The starting design was a 120-residue nanobody directed against a GNAT family N-acetyltransferase, and it sat on the target with all three CDR loops engaged.

Target sequence: MNEHWQTSDWDLMDGETLLGRLTGYDVDQPRFLLRFAPTPAWEPIRPLFDAFAALRGPDPEGTAMMRVLRPIRDLGLTLVPAGGGTPLTEYILTIDGDEARLRY

Starting nanobody: QVQLVESGGGMVQPGGSLRLSCAASAFSFSDYDMSWVRRAPGKGPEWVSTISPFGGTTDYADSVKGRFTISRDNAKNTLYLQMNSLKPEDTALYYCAKINFFFPNEVDYWGQGTQVTVSS

All structures here were predictions, and every outcome came from scoring their interfaces, with nothing measured. Numbering runs sequentially along each chain and follows no antibody scheme. Residues belong to the binder unless marked as the target's.

CDR1 lay against target E61 and M65, and its D33 formed salt bridges with target R31 and R103, both on strands. CDR2 spread from target Q29 and P30 to the C-terminal Y104. CDR3 made backbone hydrogen bonds to the same arginines and set F101 against target F52, M65 and I92. This design was the first lead.

A mutant combining D31E in CDR1 with S52M in CDR2 scored below the start. D31 had touched target M65 and paired with target R73, while S52 had rested on target P30 and hydrogen-bonded to the backbone of target Y104. The mutant could not be placed reliably, and neither replacement could be blamed alone.

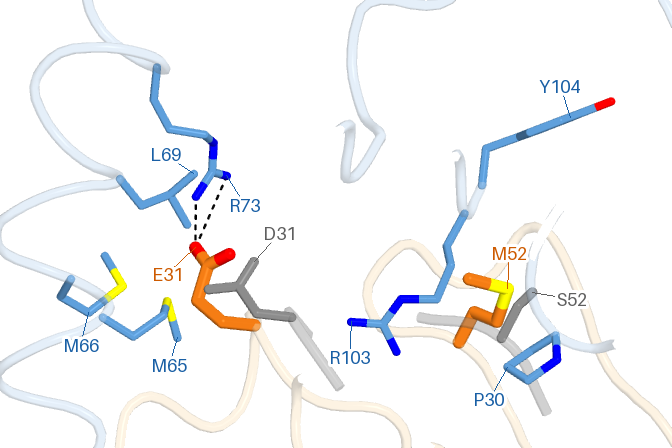
D31E and S52M near target P30, M65, R73 and Y104, with old side chains gray, new ones orange and target residues blue. Throughout, dashed lines are the polar contacts of just the one model drawn; the discussion ignores those that don't recur across predictions.

D33W, in CDR1, was predicted to destabilize the complex severely. The aspartate had lain against target P30 while bridging target R31 and R103. No dependable pose emerged with tryptophan, which removed the negative charge and probably crowded the site as well.

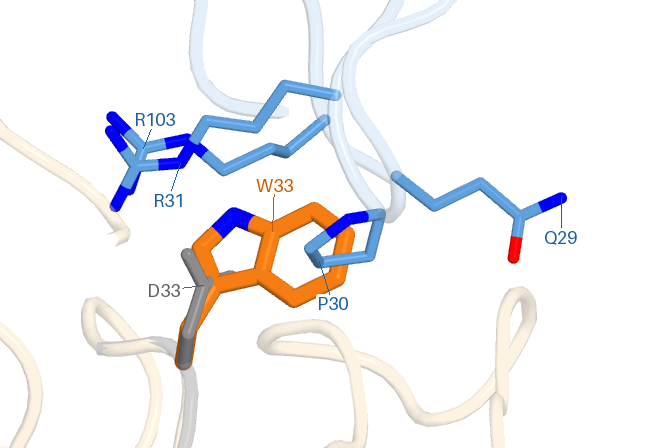
D33W laid onto the earlier design's pose, beside target Q29, P30, R31 and R103.

D33Q was also expected to hurt, though less. Glutamine can form hydrogen bonds but no salt bridges, and its pose was again uncertain. A loss even with this polar side chain suggested that the target's arginines favored the charge itself.

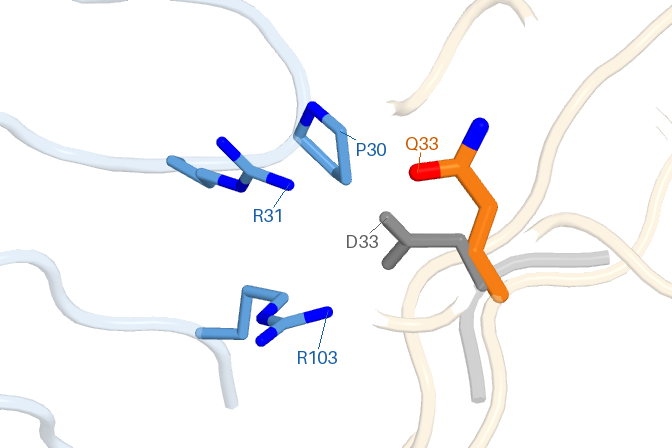
D33Q with target P30, R31 and R103.

In CDR3, F102M scored about level with the start, which remained the current lead. The backbone hydrogen bond to target R31 persisted, and side-chain contact shifted from target F52 and L55 to target A53 and L55. A flexible hydrophobic chain could apparently stand in for the ring.

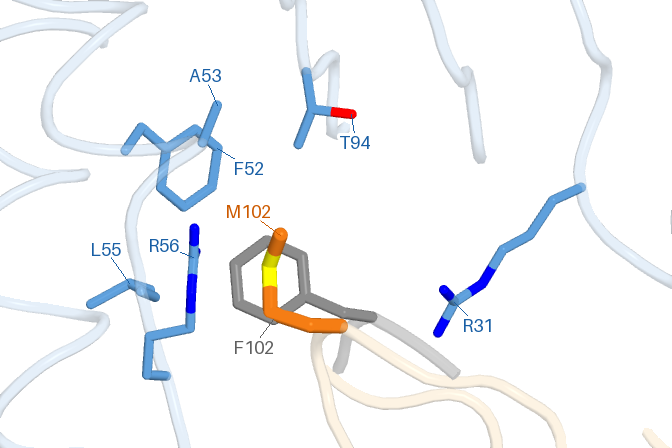
F102M among target R31, F52, A53 and L55.

Next door, F101I scored far below the current lead. F101 had fitted against target F52, M65 and I92 while its backbone bonded to target R31 and R103. The mutant had no trustworthy pose. Isoleucine is hydrophobic too, so the site probably depended on the reach or flat shape of phenylalanine.

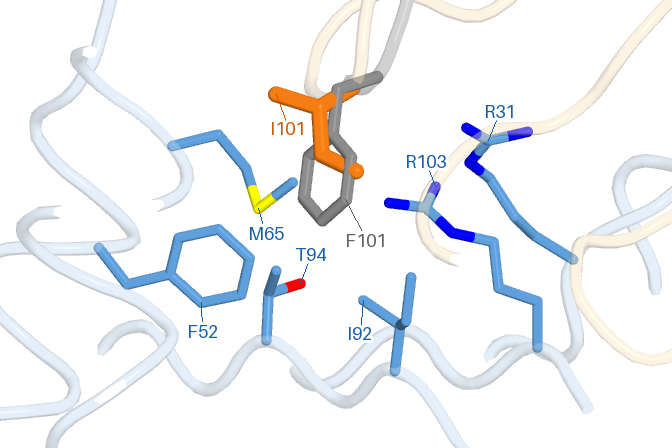
F101I with target R31, F52, M65, I92 and R103.

D59F, in CDR2, was predicted to stabilize the complex, and this mutant became the current lead. Aspartate had touched only target Q29, whereas phenylalanine also reached target N2, W5 and P30. Covering the nonpolar tryptophan and proline rings plausibly outweighed what was lost nearby: the contact of S52 with target P30, and the hydrogen bond from T57 to that proline's backbone.

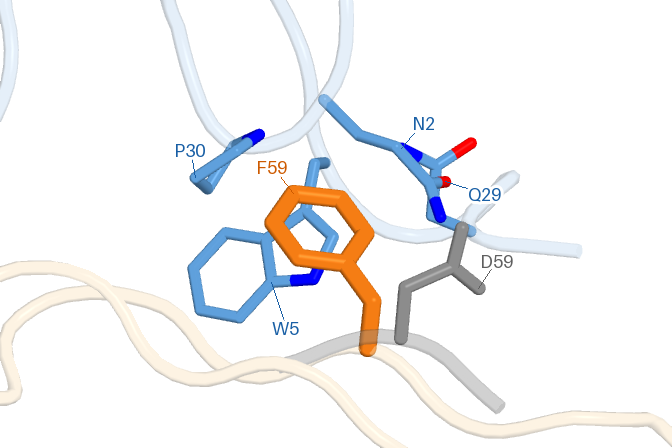
D59F beside target N2, W5, Q29 and P30.

The CDR1 replacement Y32F left the prediction essentially unchanged and was not kept. Either ring lay against target M65, suggesting that the hydroxyl contributed little in this setting.

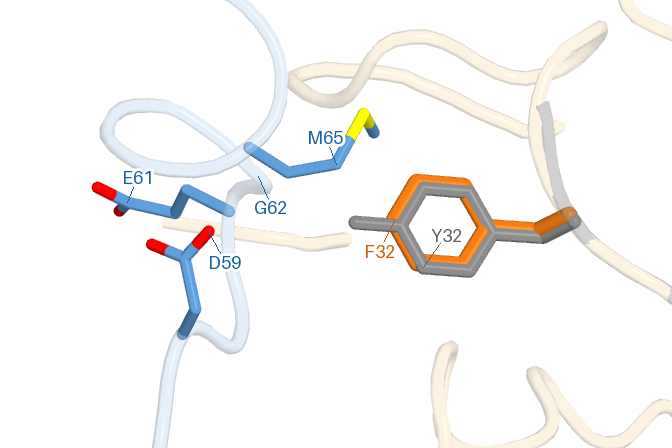
Y32F near target D59, E61, G62 and M65.

Lengthening a CDR3 amide with N100Q was expected to hurt. Both residues hydrogen-bonded to target R31 through their backbone, so the contacts did not explain the loss.

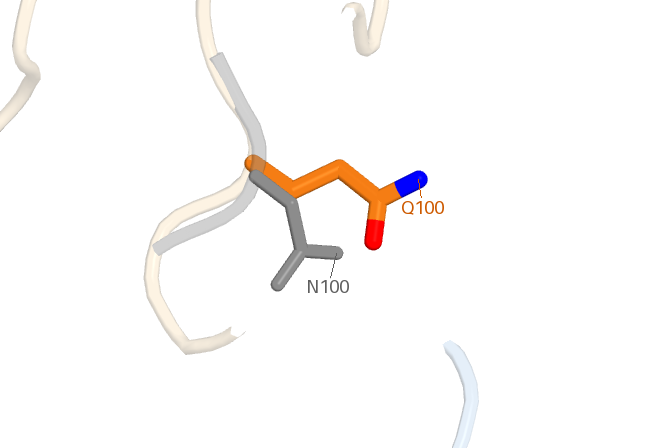
N100Q, with no target residue close enough to be drawn.

Together, F54D in CDR2 and P104N in CDR3 were predicted to destabilize the complex greatly. F54 had covered target E90, Y91, I92 and Y104, and P104 had leaned on target R31. No reliable pose was found. Putting a carboxylate on a largely hydrophobic patch beside a glutamate may have been costly, but so may losing proline's restraint on the loop.

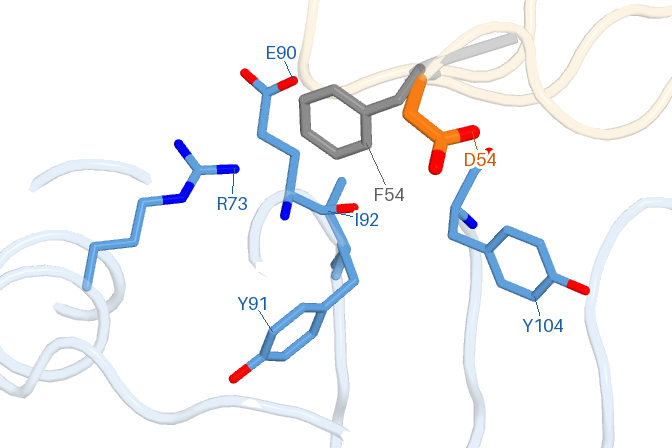
F54D laid onto the earlier design's pose, with target E90, Y91, I92 and Y104.

The CDR1 pair F27W and S28M scored below the current lead. Position 27 moved from target E61 to target M66, and position 28, previously only grazing the surface, met target G62. D33 gained packing against target R103 and F101 against target T94, but target R31 lost its salt bridge to D33 and its hydrogen bonds to the N100 and F101 backbones. The added bulk may have disturbed this polar network.

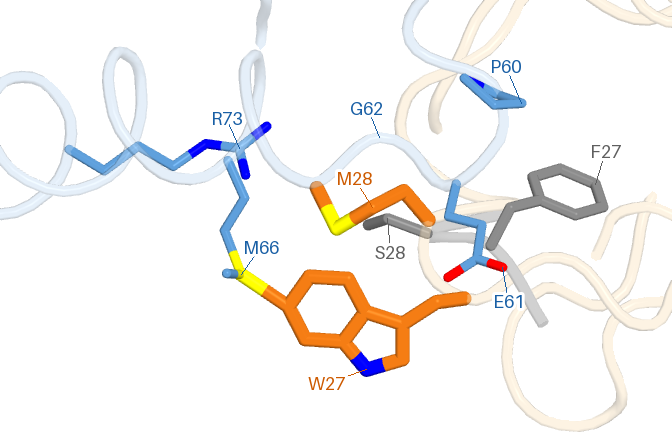
F27W and S28M near target P60, E61, G62 and M66.

F54V with G56N, both in CDR2, was expected to hurt badly. Valine offered less surface than the ring that had spanned target E90, Y91, I92 and Y104. Asparagine may also have resisted the conformation that let G56 bond, backbone to backbone, with target Y104. The pose was unresolved, and these effects could not be separated.

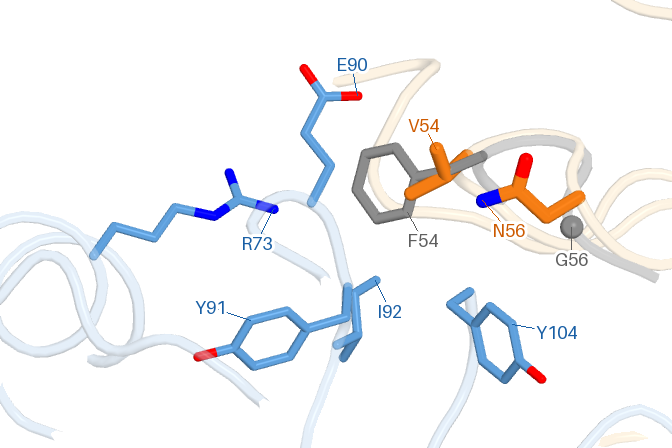
F54V and G56N with target E90, Y91, I92 and Y104.

A mutant carrying F27I in CDR1 and F102N in CDR3 scored far below the current lead. In the lead, F27 touched target E61, while F102 touched target L55 and made a backbone hydrogen bond to target R31. The mutant's placement was uncertain. Since methionine had been tolerated at 102, lost hydrophobicity was a plausible cause, although F27I could have contributed.

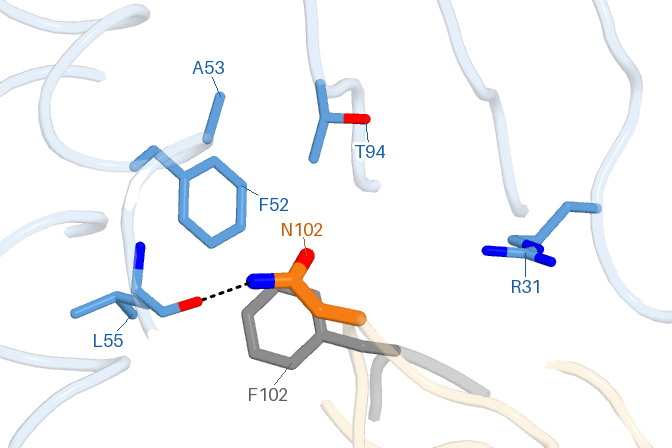
F102N among target R31, F52, A53 and L55.

Combining D33V in CDR1 with F59Q in CDR2 was predicted to destabilize the complex. Valine still touched target P30 but could not pair with the arginines, and the backbone bonds from N100 and F101 to target R31 disappeared. Glutamine hydrogen-bonded to target Q29 while giving up target N2, W5 and P30. Either set of losses could have accounted for the result.

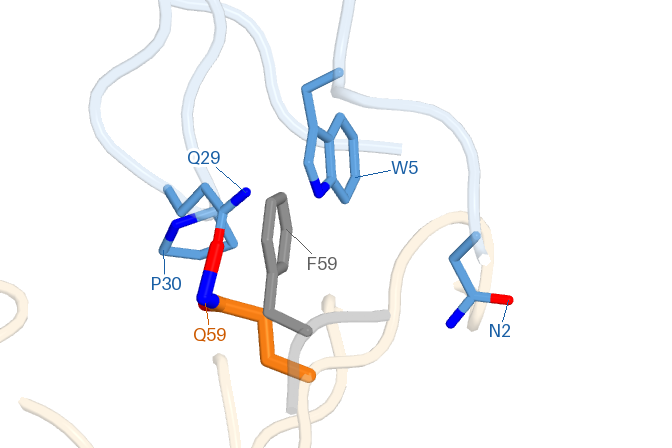
F59Q beside target N2, W5, Q29 and P30.

D31L, in CDR1, was expected to help, and it joined F59 in the current lead. Leucine gave up the salt bridge to target R73 but lay against target M66 as well as M65. These helical methionines apparently suited a nonpolar partner. Elsewhere, backbone hydrogen bonds formed between S28 and target E61 and between F54 and target Y104, while Y32 eased off target M65 and F102 off target L55.

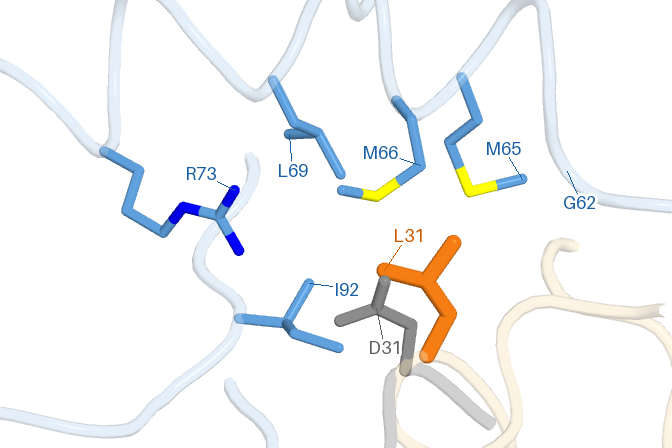
D31L with target G62, M65, M66 and R73.

G56S in CDR2 plus N100F in CDR3 scored about the same as the current lead, and neither was carried forward. Serine kept the backbone bond to target Y104 and added packing there, while F100 only brushed target R103. Target R31 lost its links to positions 33, 100 and 101. New contacts from V2 to target P60 and from Y32 to target D59 and G62 may have compensated.

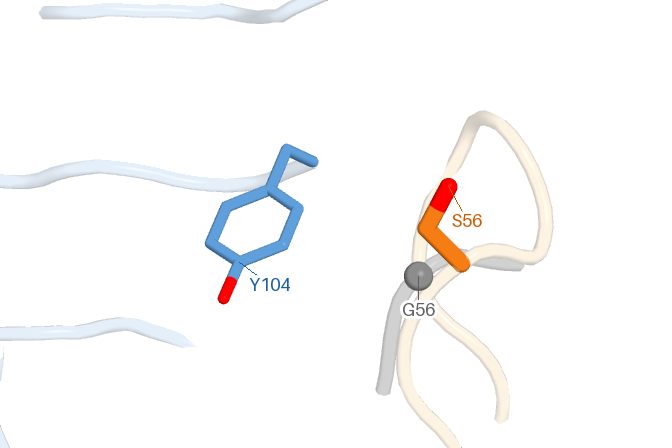
G56S beside target Y104.

Y32F in CDR1 together with F59L in CDR2 scored above the current lead, and both were kept. Where tyrosine had only skimmed the surface, F32 settled against target E61, G62 and M65. L59 held target Q29 and P30 but no longer reached target W5. L31 shifted from target M65 to G62, and F102 picked up target M65. Y32F alone had been neutral, but that was before L31 was present, so the gain could not be assigned to either replacement.

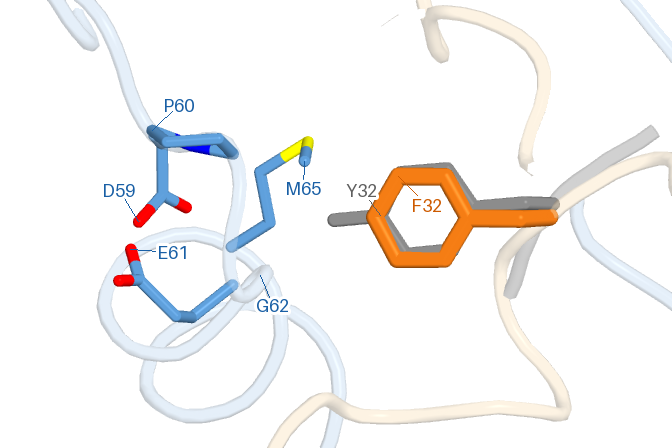
Y32F near target D59, P60, E61, G62 and M65.

This mutant was the best design overall. It differed from the start by D31L, Y32F and D59L, scored far above it, and had a confidently predicted interface.

Final nanobody: QVQLVESGGGMVQPGGSLRLSCAASAFSFSLFDMSWVRRAPGKGPEWVSTISPFGGTTLYADSVKGRFTISRDNAKNTLYLQMNSLKPEDTALYYCAKINFFFPNEVDYWGQGTQVTVSS

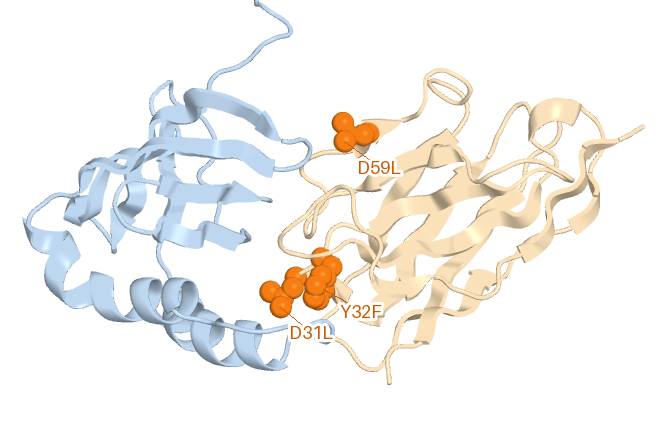
The final complex, with the target pale blue, the binder pale orange and side chains that differ from the start as orange spheres.

For this target, the predictions favored a polar center with hydrophobic packing around it. At the center, they preferred aspartate at 33 facing target R31, with the CDR3 backbone bonding to target R31 and R103 and phenylalanine at 101 against target F52, M65 and I92. Around it, they favored leucine at 31 near target M66, an aromatic ring at 32, and phenylalanine or leucine at 59 over target Q29 and P30. Position 102 accepted phenylalanine or methionine.

The predictions argued against neutral replacements at 33, isoleucine at 101 and glutamine at 100. They also supported keeping the phenylalanines at 27 and 54 and avoiding a small polar residue at 102, although that evidence came only from paired replacements.